# Nanobody variants against a bacterial polymerase nucleotidyl transferase domain-containing protein

Target sequence: MVQFPAEVKHTIDRYIRALDRNNIPIKEAILFGSYAKGDYQEWSDIDIALVSDIFEGNRIDDKDKIRRITLSISSEIEVIPFAPDDFNLQNPFAKEILKTGIKLL

Starting nanobody, numbered sequentially along the chain: EVQLLESGGGLVQPGGSLRLSCAASGFTFSEYFMSWVRQAPGKGPEWVSGIVAGVGTAYYADSVQGRFTISRDNSKNTLYLQMNSLRAEDTAVYYCARVAFYFILVLSPEAEYDSRGQGTLVTVSS

Structure prediction before any mutation:
Amino acid sequence: MVQFPAEVKHTIDRYIRALDRNNIPIKEAILFGSYAKGDYQEWSDIDIALVSDIFEGNRIDDKDKIRRITLSISSEIEVIPFAPDDFNLQNPFAKEILKTGIKLL
Amino acid sequence: EVQLLESGGGLVQPGGSLRLSCAASGFTFSEYFMSWVRQAPGKGPEWVSGIVAGVGTAYYADSVQGRFTISRDNSKNTLYLQMNSLRAEDTAVYYCARVAFYFILVLSPEAEYDSRGQGTLVTVSS
């Protein structure tokens, strides 16, 4: 298990709970990027892949659905939304996230 | 004072079913993610299932996926675990656990829970 700062864990915890309070169903949430790999810097983004039935496959539109929730927690969170049908081993981006990421839910 | 009281355990034959309940008091149950954790004799704790507070999405360990169903009734402050198609390897003490606010990131040992009950014993034997 990759270790990362408690402050980042607290930020991610608050984010997941905020999504839940706002009735966002989460099929999967995966931390990826530098925090997942352990090569983060103090100002690194918190990269989260979020899989939900509310996402339809247009990342700009889907990101807007949760933008206010995301910003209410931290401007350092970079969320990548996925429709469930797009989050599988046939999608190269999803495949890399699944191989290198830390499953949050 | 936070209290979690598990019930519904017992002796059952392989292939049988049991429904576990956990009565919660002393906190706002509807605000907390909840889990079932089990501990087999001579082994460390194993996470079984979890459920979020708001929308109610449920999550399962691979070993129980398709056989167990977690649910909650926030109006009764009660967490449930329906266990079907039970196997000998499901034999364990089952604990209802309240997920700490600072834990959601990975599967974790029992130290990531801030409260758990006394447990209810499930024995699956011929």

All structures and outcomes here are computed, so each verdict reflects a prediction rather than an experiment.

## Leu105 to Asp

Leu105 to Asp on the binder sends predicted binding down relative to the starting design, our first parent sequence. This CDR3 leucine only grazes target Leu104, yet with Asp the nanobody cannot be placed reliably. A charge may be unwelcome beside that hydrophobic residue, and Leu stays.

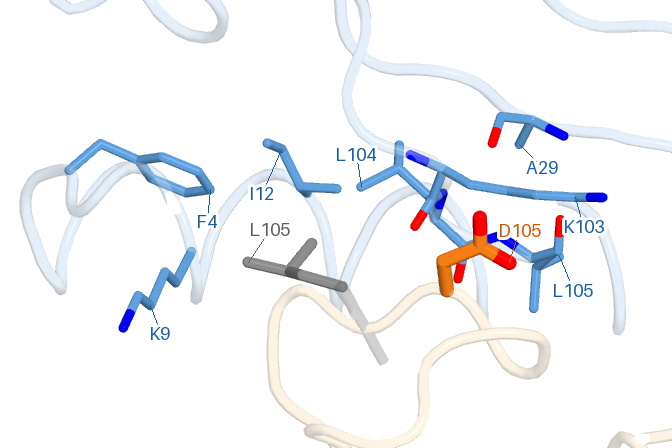
Binder Leu105 to Asp, overlaid on the parent pose near target Lys103, Leu104 and Leu105, with the old side chain gray, the new one orange and target residues blue. Only one of the repeated predictions is pictured each time, with dashes for its possible hydrogen bonds; a bond that most other predictions lack is treated as absent in the text.

## Tyr102 to Asn

Introduced into the parent sequence, Tyr102 to Asn produces a large loss in predicted binding. The CDR3 tyrosine rests against target His10, while the Asn variant has no dependable binding geometry. With no new contacts to compare, the cause is unclear. The mutation is dropped.

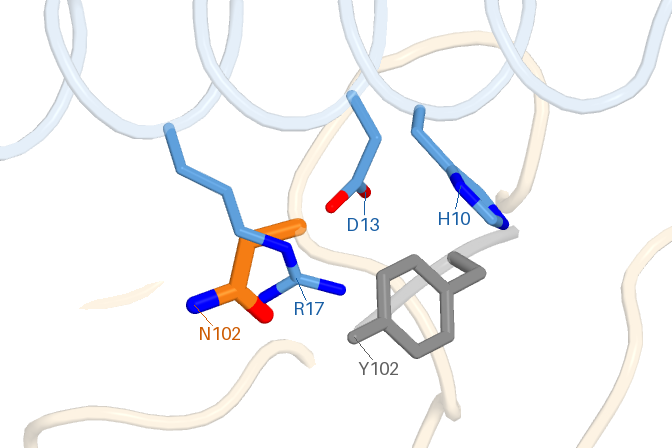
Binder Tyr102 to Asn, overlaid on the parent pose beside target His10, Asp13 and Arg17.

## Ala53 to Lys

In this binder, Ala53 to Lys is a setback for modelled binding. The backbone of Ala53, in CDR2, hydrogen-bonds to target Asp20, and the Lys variant yields no convincing complex. A long, positive side chain might crowd the site or repel nearby target Arg17. Ala is retained.

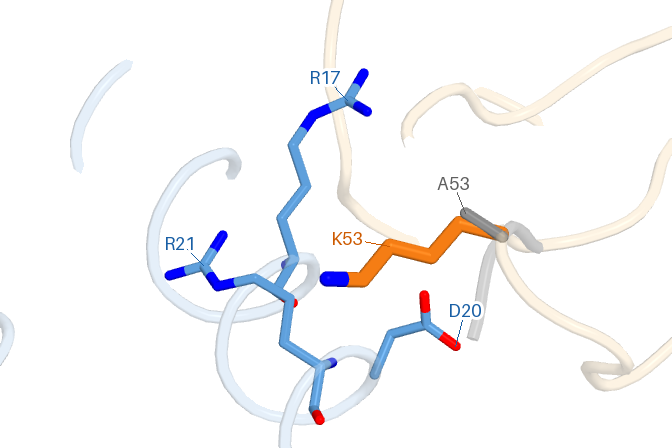
Binder Ala53 to Lys, overlaid on the parent pose near target Arg17, Asp20 and Arg21.

## Tyr102 to Gly

The Tyr102 to Gly variant is predicted to bind more strongly than the parent sequence. Ring packing against target His10 gives way to a backbone hydrogen bond with target Asp13. Since Asn also removes the ring and fares badly, the benefit probably comes from glycine itself, whose flexibility may let CDR3 settle against the helix. Gly102 joins the parent sequence.

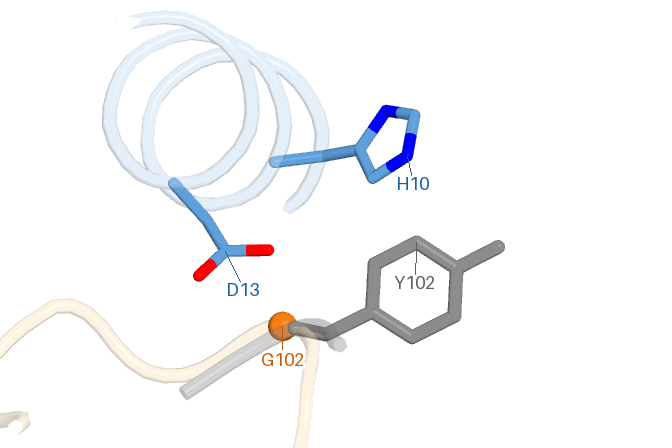
Binder Tyr102 to Gly beside target His10 and Asp13.

## Phe33 to Glu

Phe33 to Glu makes computed binding much weaker. This CDR1 ring lies across target Ile16, Arg17 and Asp20, and with Glu the docking becomes uncertain. Glu could in principle pair with the arginine, but hydrophobic coverage of this helix seems to matter more. Phe stays.

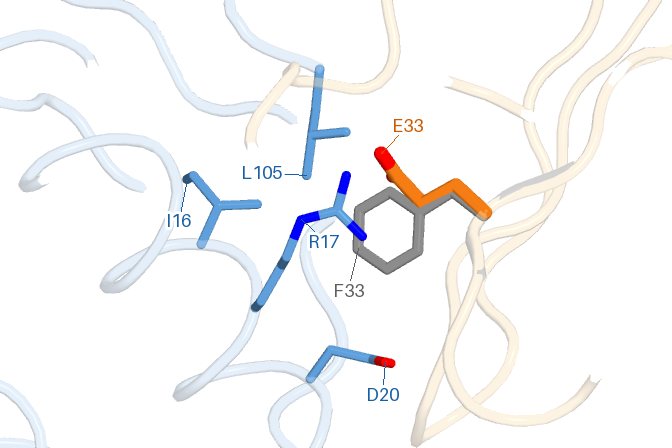
Binder Phe33 to Glu, overlaid on the parent pose with target Ile16, Arg17 and Asp20.

## Thr57 to Trp

Judged against the parent sequence, the predicted effect of Thr57 to Trp is a reduction in binding. Thr57, in CDR2, just brushes target Pro25 and Ile26, and the Trp variant has no trustworthy placement. The bulky indole may be hard to accommodate here, and it is not kept.

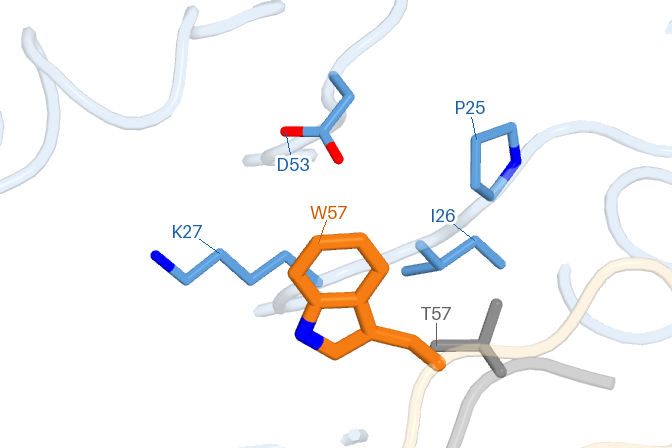
Binder Thr57 to Trp near target Pro25, Ile26 and Lys27.

## Thr57 to Ser

Thr57 to Ser on the binder leaves predicted binding flat. Ser skims target Pro25 and Ile26 just as Thr does, suggesting that the threonine methyl contributes little. Binder Leu105 picks up packing against target Leu104 with no net benefit, and the parent sequence keeps Thr.

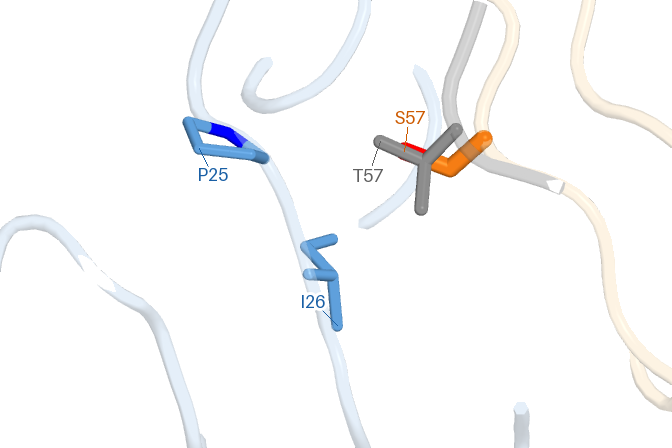
Binder Thr57 to Ser beside target Pro25 and Ile26.

## Phe33 to His

Placed in the parent sequence, Phe33 to His produces a steep loss in modelled binding. Where Phe covers target Ile16, Arg17 and Asp20, His gives no well-defined complex. Histidine is aromatic but smaller and more polar, so a ring alone is apparently not enough. The parent sequence stands.

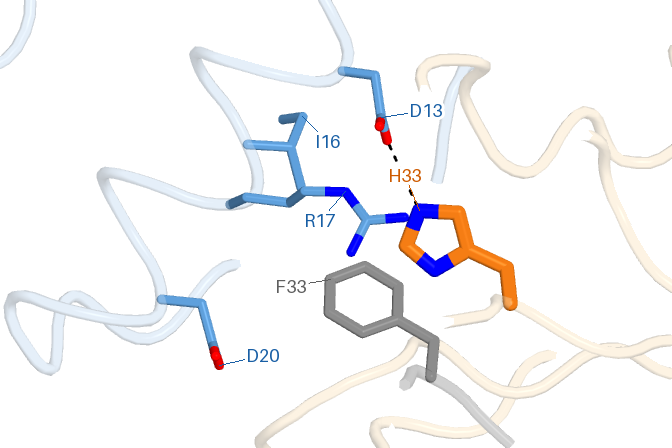
Binder Phe33 to His with target Asp13, Ile16, Arg17 and Asp20.

## Phe33 to Asp

Phe33 to Asp is a major setback for predicted binding and is also dropped. Again the nanobody finds no reliable position. Asp offers target Ile16 little nonpolar surface and could repel target Asp20. Taken together, Glu, His and Asp point to lost hydrophobic packing as the likely shared problem.

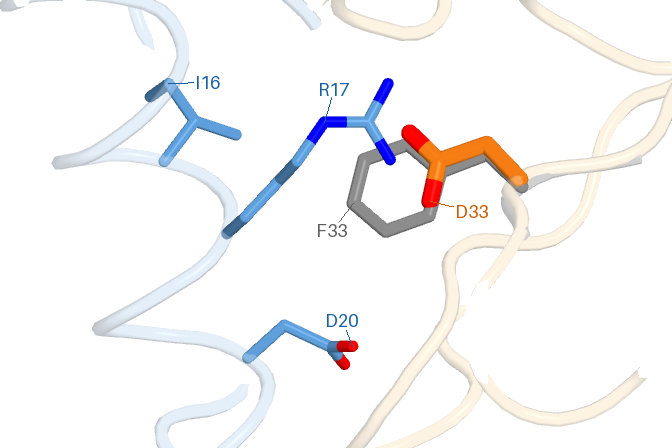
Binder Phe33 to Asp, overlaid on the parent pose against target Ile16, Arg17 and Asp20.

## Val55 to Thr and Leu107 to Phe

The variant combining Val55 to Thr with Leu107 to Phe is expected to bind far more strongly than the parent sequence. In CDR2, Val55 makes a backbone hydrogen bond to target Asp20 and sits against target Asn23 and Pro25. Thr keeps that bond, adds another to Asp20 through its hydroxyl, and nestles against target Asn23 and Ile24. In CDR3, Phe107 contacts target Leu105, as the leucine does.

Thr offers a hydrogen bond in nearly the shape of Val, which is an appealing explanation, but the larger Phe could help too. Neither mutation is tested alone, so the credit belongs to the pair. Both are carried forward.

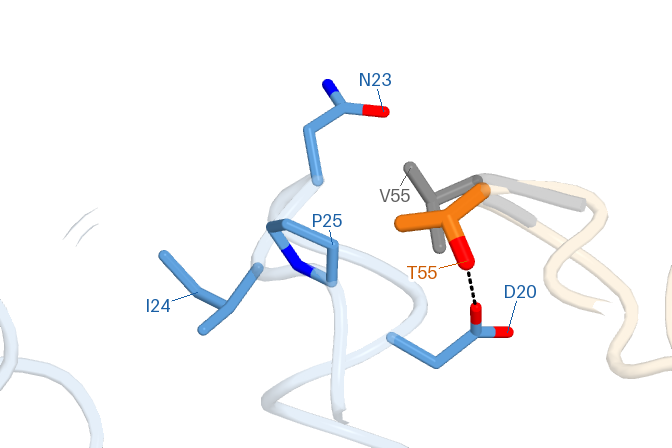
Binder Val55 to Thr among target Asp20, Asn23, Ile24 and Pro25.

## Val106 to Tyr

Val106 to Tyr makes predicted binding much stronger. Val at this CDR3 position packs only against target Leu105. Tyr spans target Asp13, Ile16, Leu104 and Leu105 and hydrogen-bonds to Asp13. A ring with a polar tip seems well suited to bridging the hydrophobic strand residues and the helix aspartate.

Elsewhere, binder Val52 gains packing with target Leu105 and binder Ile104 with target Asp13, while binder Phe33 loses its contact with target Asp20. Tyr106 enters the parent sequence.

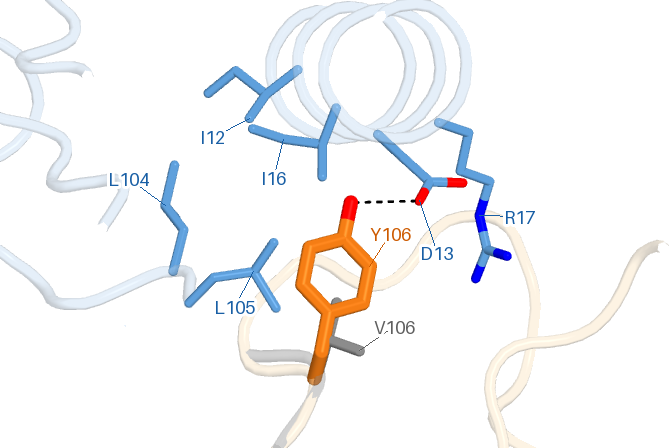
Binder Val106 to Tyr with target Asp13, Ile16, Leu104 and Leu105.

## Tyr59 to Phe

The computed effect of Tyr59 to Phe on binding is neutral. Removing this CDR2 hydroxyl removes a hydrogen bond to the backbone of target Ile26, but the ring still leans on target Leu105. The bond appears dispensable, perhaps because water can satisfy those groups about as well. The parent sequence keeps Tyr.

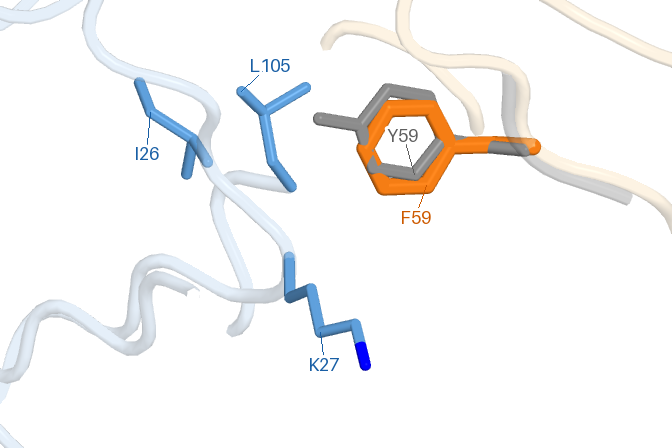
Binder Tyr59 to Phe near target Ile26, Lys27 and Leu105.

## Phe101 to Glu

Phe101 to Glu on the binder leaves modelled binding level with the parent sequence. Both CDR3 side chains lie against target Arg17, and Glu shows no salt bridge despite its opposite charge. Unlike binder position 33, this site does not seem to need a hydrophobic ring. Glu is not adopted.

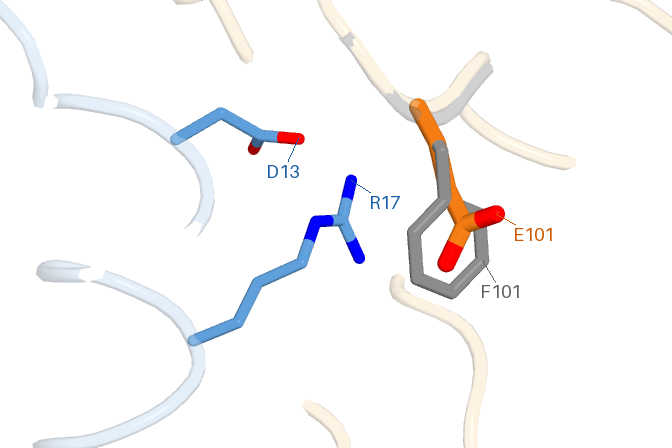
Binder Phe101 to Glu beside target Asp13 and Arg17.

## Thr55 to His and Tyr106 to Lys

Introduced together, Thr55 to His and Tyr106 to Lys produce a large loss in predicted binding. His55 retains the backbone bond to target Asp20 and contact with target Asn23 and Pro25, but loses the side-chain bond and the packing against Asp20 and Ile24. Lys106 trades the tyrosine's broad packing and its bond to target Asp13 for a backbone-to-backbone hydrogen bond with target Leu104.

Binder Val52 also loses target Leu105, although binder Phe33 and Tyr59 gain packing with target Asp20 and Ile26, respectively. Either mutation could account for the decline, and neither is kept.

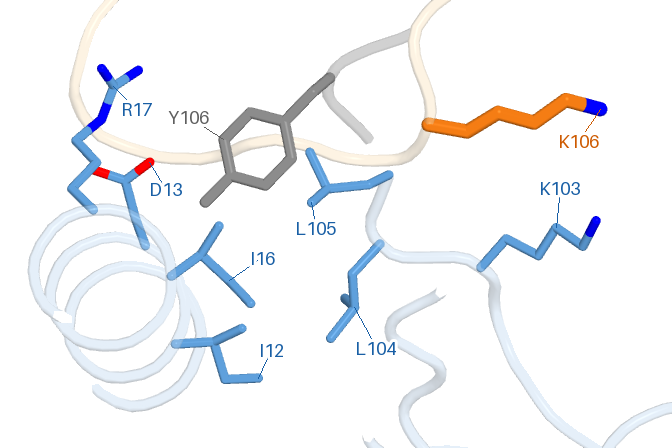
Binder Tyr106 to Lys near target Asp13, Ile16, Leu104 and Leu105.

## Val52 to Gly and Ile104 to Leu

In this binder, Val52 to Gly with Ile104 to Leu is a severe setback for computed binding. Val52, in CDR2, packs against target Asp20 and Leu105, whereas Gly hardly reaches Asp20. Binder Tyr59 loses target Leu105 too, while binder Phe33 regains target Asp20. In CDR3, Leu meets the same target residues as Ile: Phe4, Lys9, Ile12, Asp13 and Leu104.

A gap left by Gly is plausible, but a poorer fit by Leu cannot be excluded without separate variants. Both mutations are dropped.

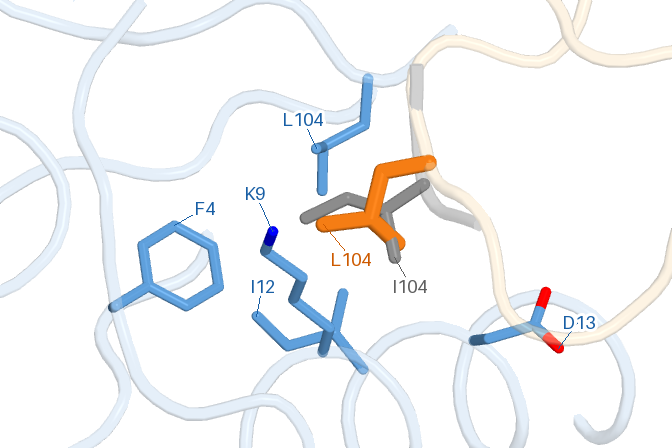
Binder Ile104 to Leu among target Phe4, Lys9, Ile12, Asp13 and Leu104.

## Tyr106 to Ala

The Tyr106 to Ala variant is predicted to bind far less strongly than the parent sequence. Ala makes only glancing contact with target Leu104, giving up the bond to target Asp13 and the packing across helix and strand. Binder Val52 loses target Leu105 and binder Phe33 regains target Asp20, reversing shifts that accompany Tyr. This single mutation supports a central role for the tyrosine side chain, which stays.

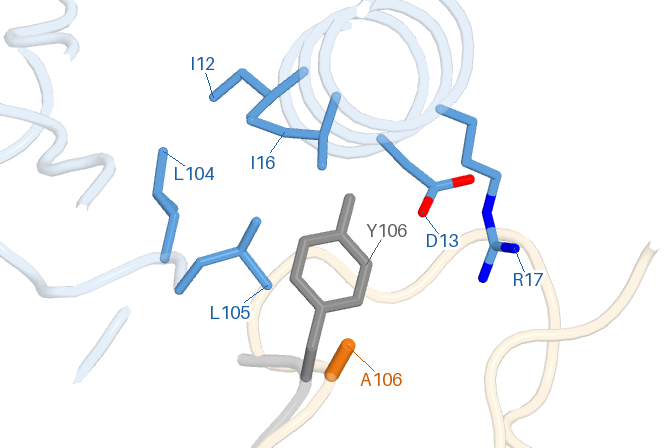
Binder Tyr106 to Ala with target Asp13, Ile16, Leu104 and Leu105.

## Phe101 to Trp and Tyr106 to Ala

Against the parent sequence, the modelled effect of Phe101 to Trp plus Tyr106 to Ala is a large reduction in binding. Trp101 only skims target Asp13 and Arg17, whereas Phe packs against the arginine, and Ala106 holds no consistent target contact. Binder Val52 and Phe33 shift as they do with Ala alone. Since Ala106 causes a large loss by itself, Trp evidently fails to rescue it, but its own effect is unknown. Neither is retained.

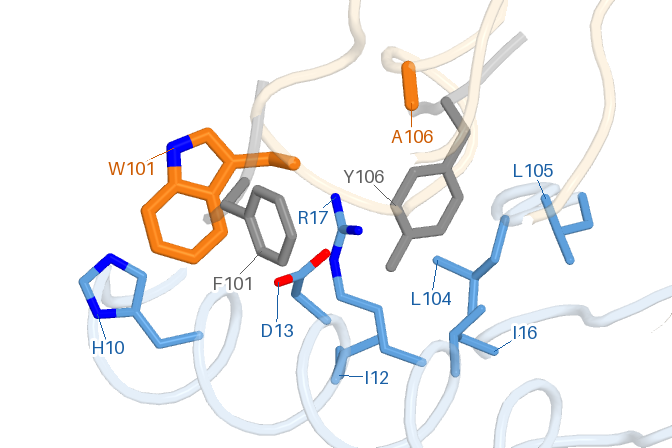
Binder Phe101 to Trp and Tyr106 to Ala near target Asp13, Ile16, Arg17 and Leu104.

## Glu31 to Gln

Glu31 to Gln on the binder leaves predicted binding essentially unchanged. Either side chain at this CDR1 position makes only faint contact with target Arg17, so the negative charge probably adds little. Glu stays.

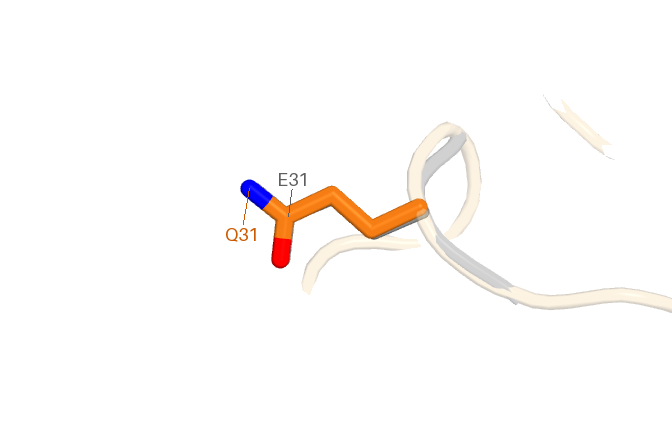
Binder Glu31 to Gln, with no target residue close enough to be drawn.

## The best design and what the target favors

The top-ranked design carries Val55 to Thr, Tyr102 to Gly, Val106 to Tyr and Leu107 to Phe. Its predicted binding is far better than that of the start, and its interface is modelled with confidence.

Final sequence: EVQLLESGGGLVQPGGSLRLSCAASGFTFSEYFMSWVRQAPGKGPEWVSGIVAGTGTAYYADSVQGRFTISRDNSKNTLYLQMNSLRAEDTAVYYCARVAFGFILYFSPEAEYDSRGQGTLVTVSS

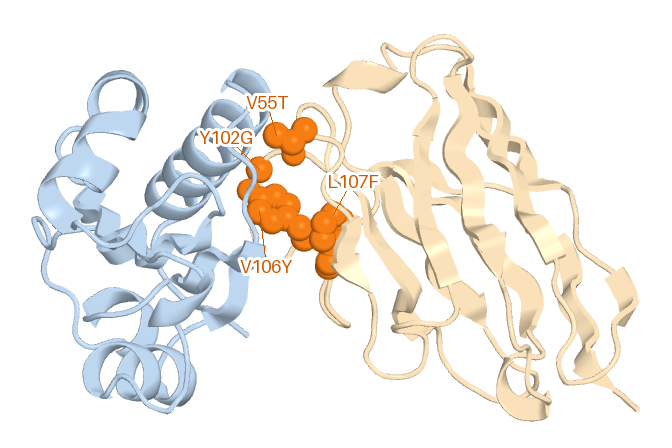
The whole final complex, with the target pale blue, the binder pale orange and side chains that differ from the start as orange spheres.

The predictions favor a binder that covers both the target helix from Lys9 to Asp20 and the strand at target Leu104 and Leu105. The clearest side-chain preferences are Tyr at binder position 106, bridging the two, and hydrophobic Phe at 33, over target Ile16 and Arg17. Binder Val52, Tyr59 and Phe107 add nonpolar packing around target Leu105, while binder Ile104 covers the patch around target Phe4 and Ile12, though their separate contributions are unresolved.

The favored design also supplies hydrogen bonds along the helix. Target Asp13 pairs with binder Tyr106 and the backbone of flexible Gly102, and target Arg17 with the backbone of binder Ala100. Target Asp20 takes the compact CDR2 run of Ala53, Gly54 and Thr55, including the threonine hydroxyl.

On the binder, the predictions tolerate Gln31, Ser57, Phe59 and Glu101. They argue against polar or acidic replacements at 33, Lys53, Trp57, Asn102, Asp105 and Ala106, and against the pairs His55 with Lys106 and Gly52 with Leu104.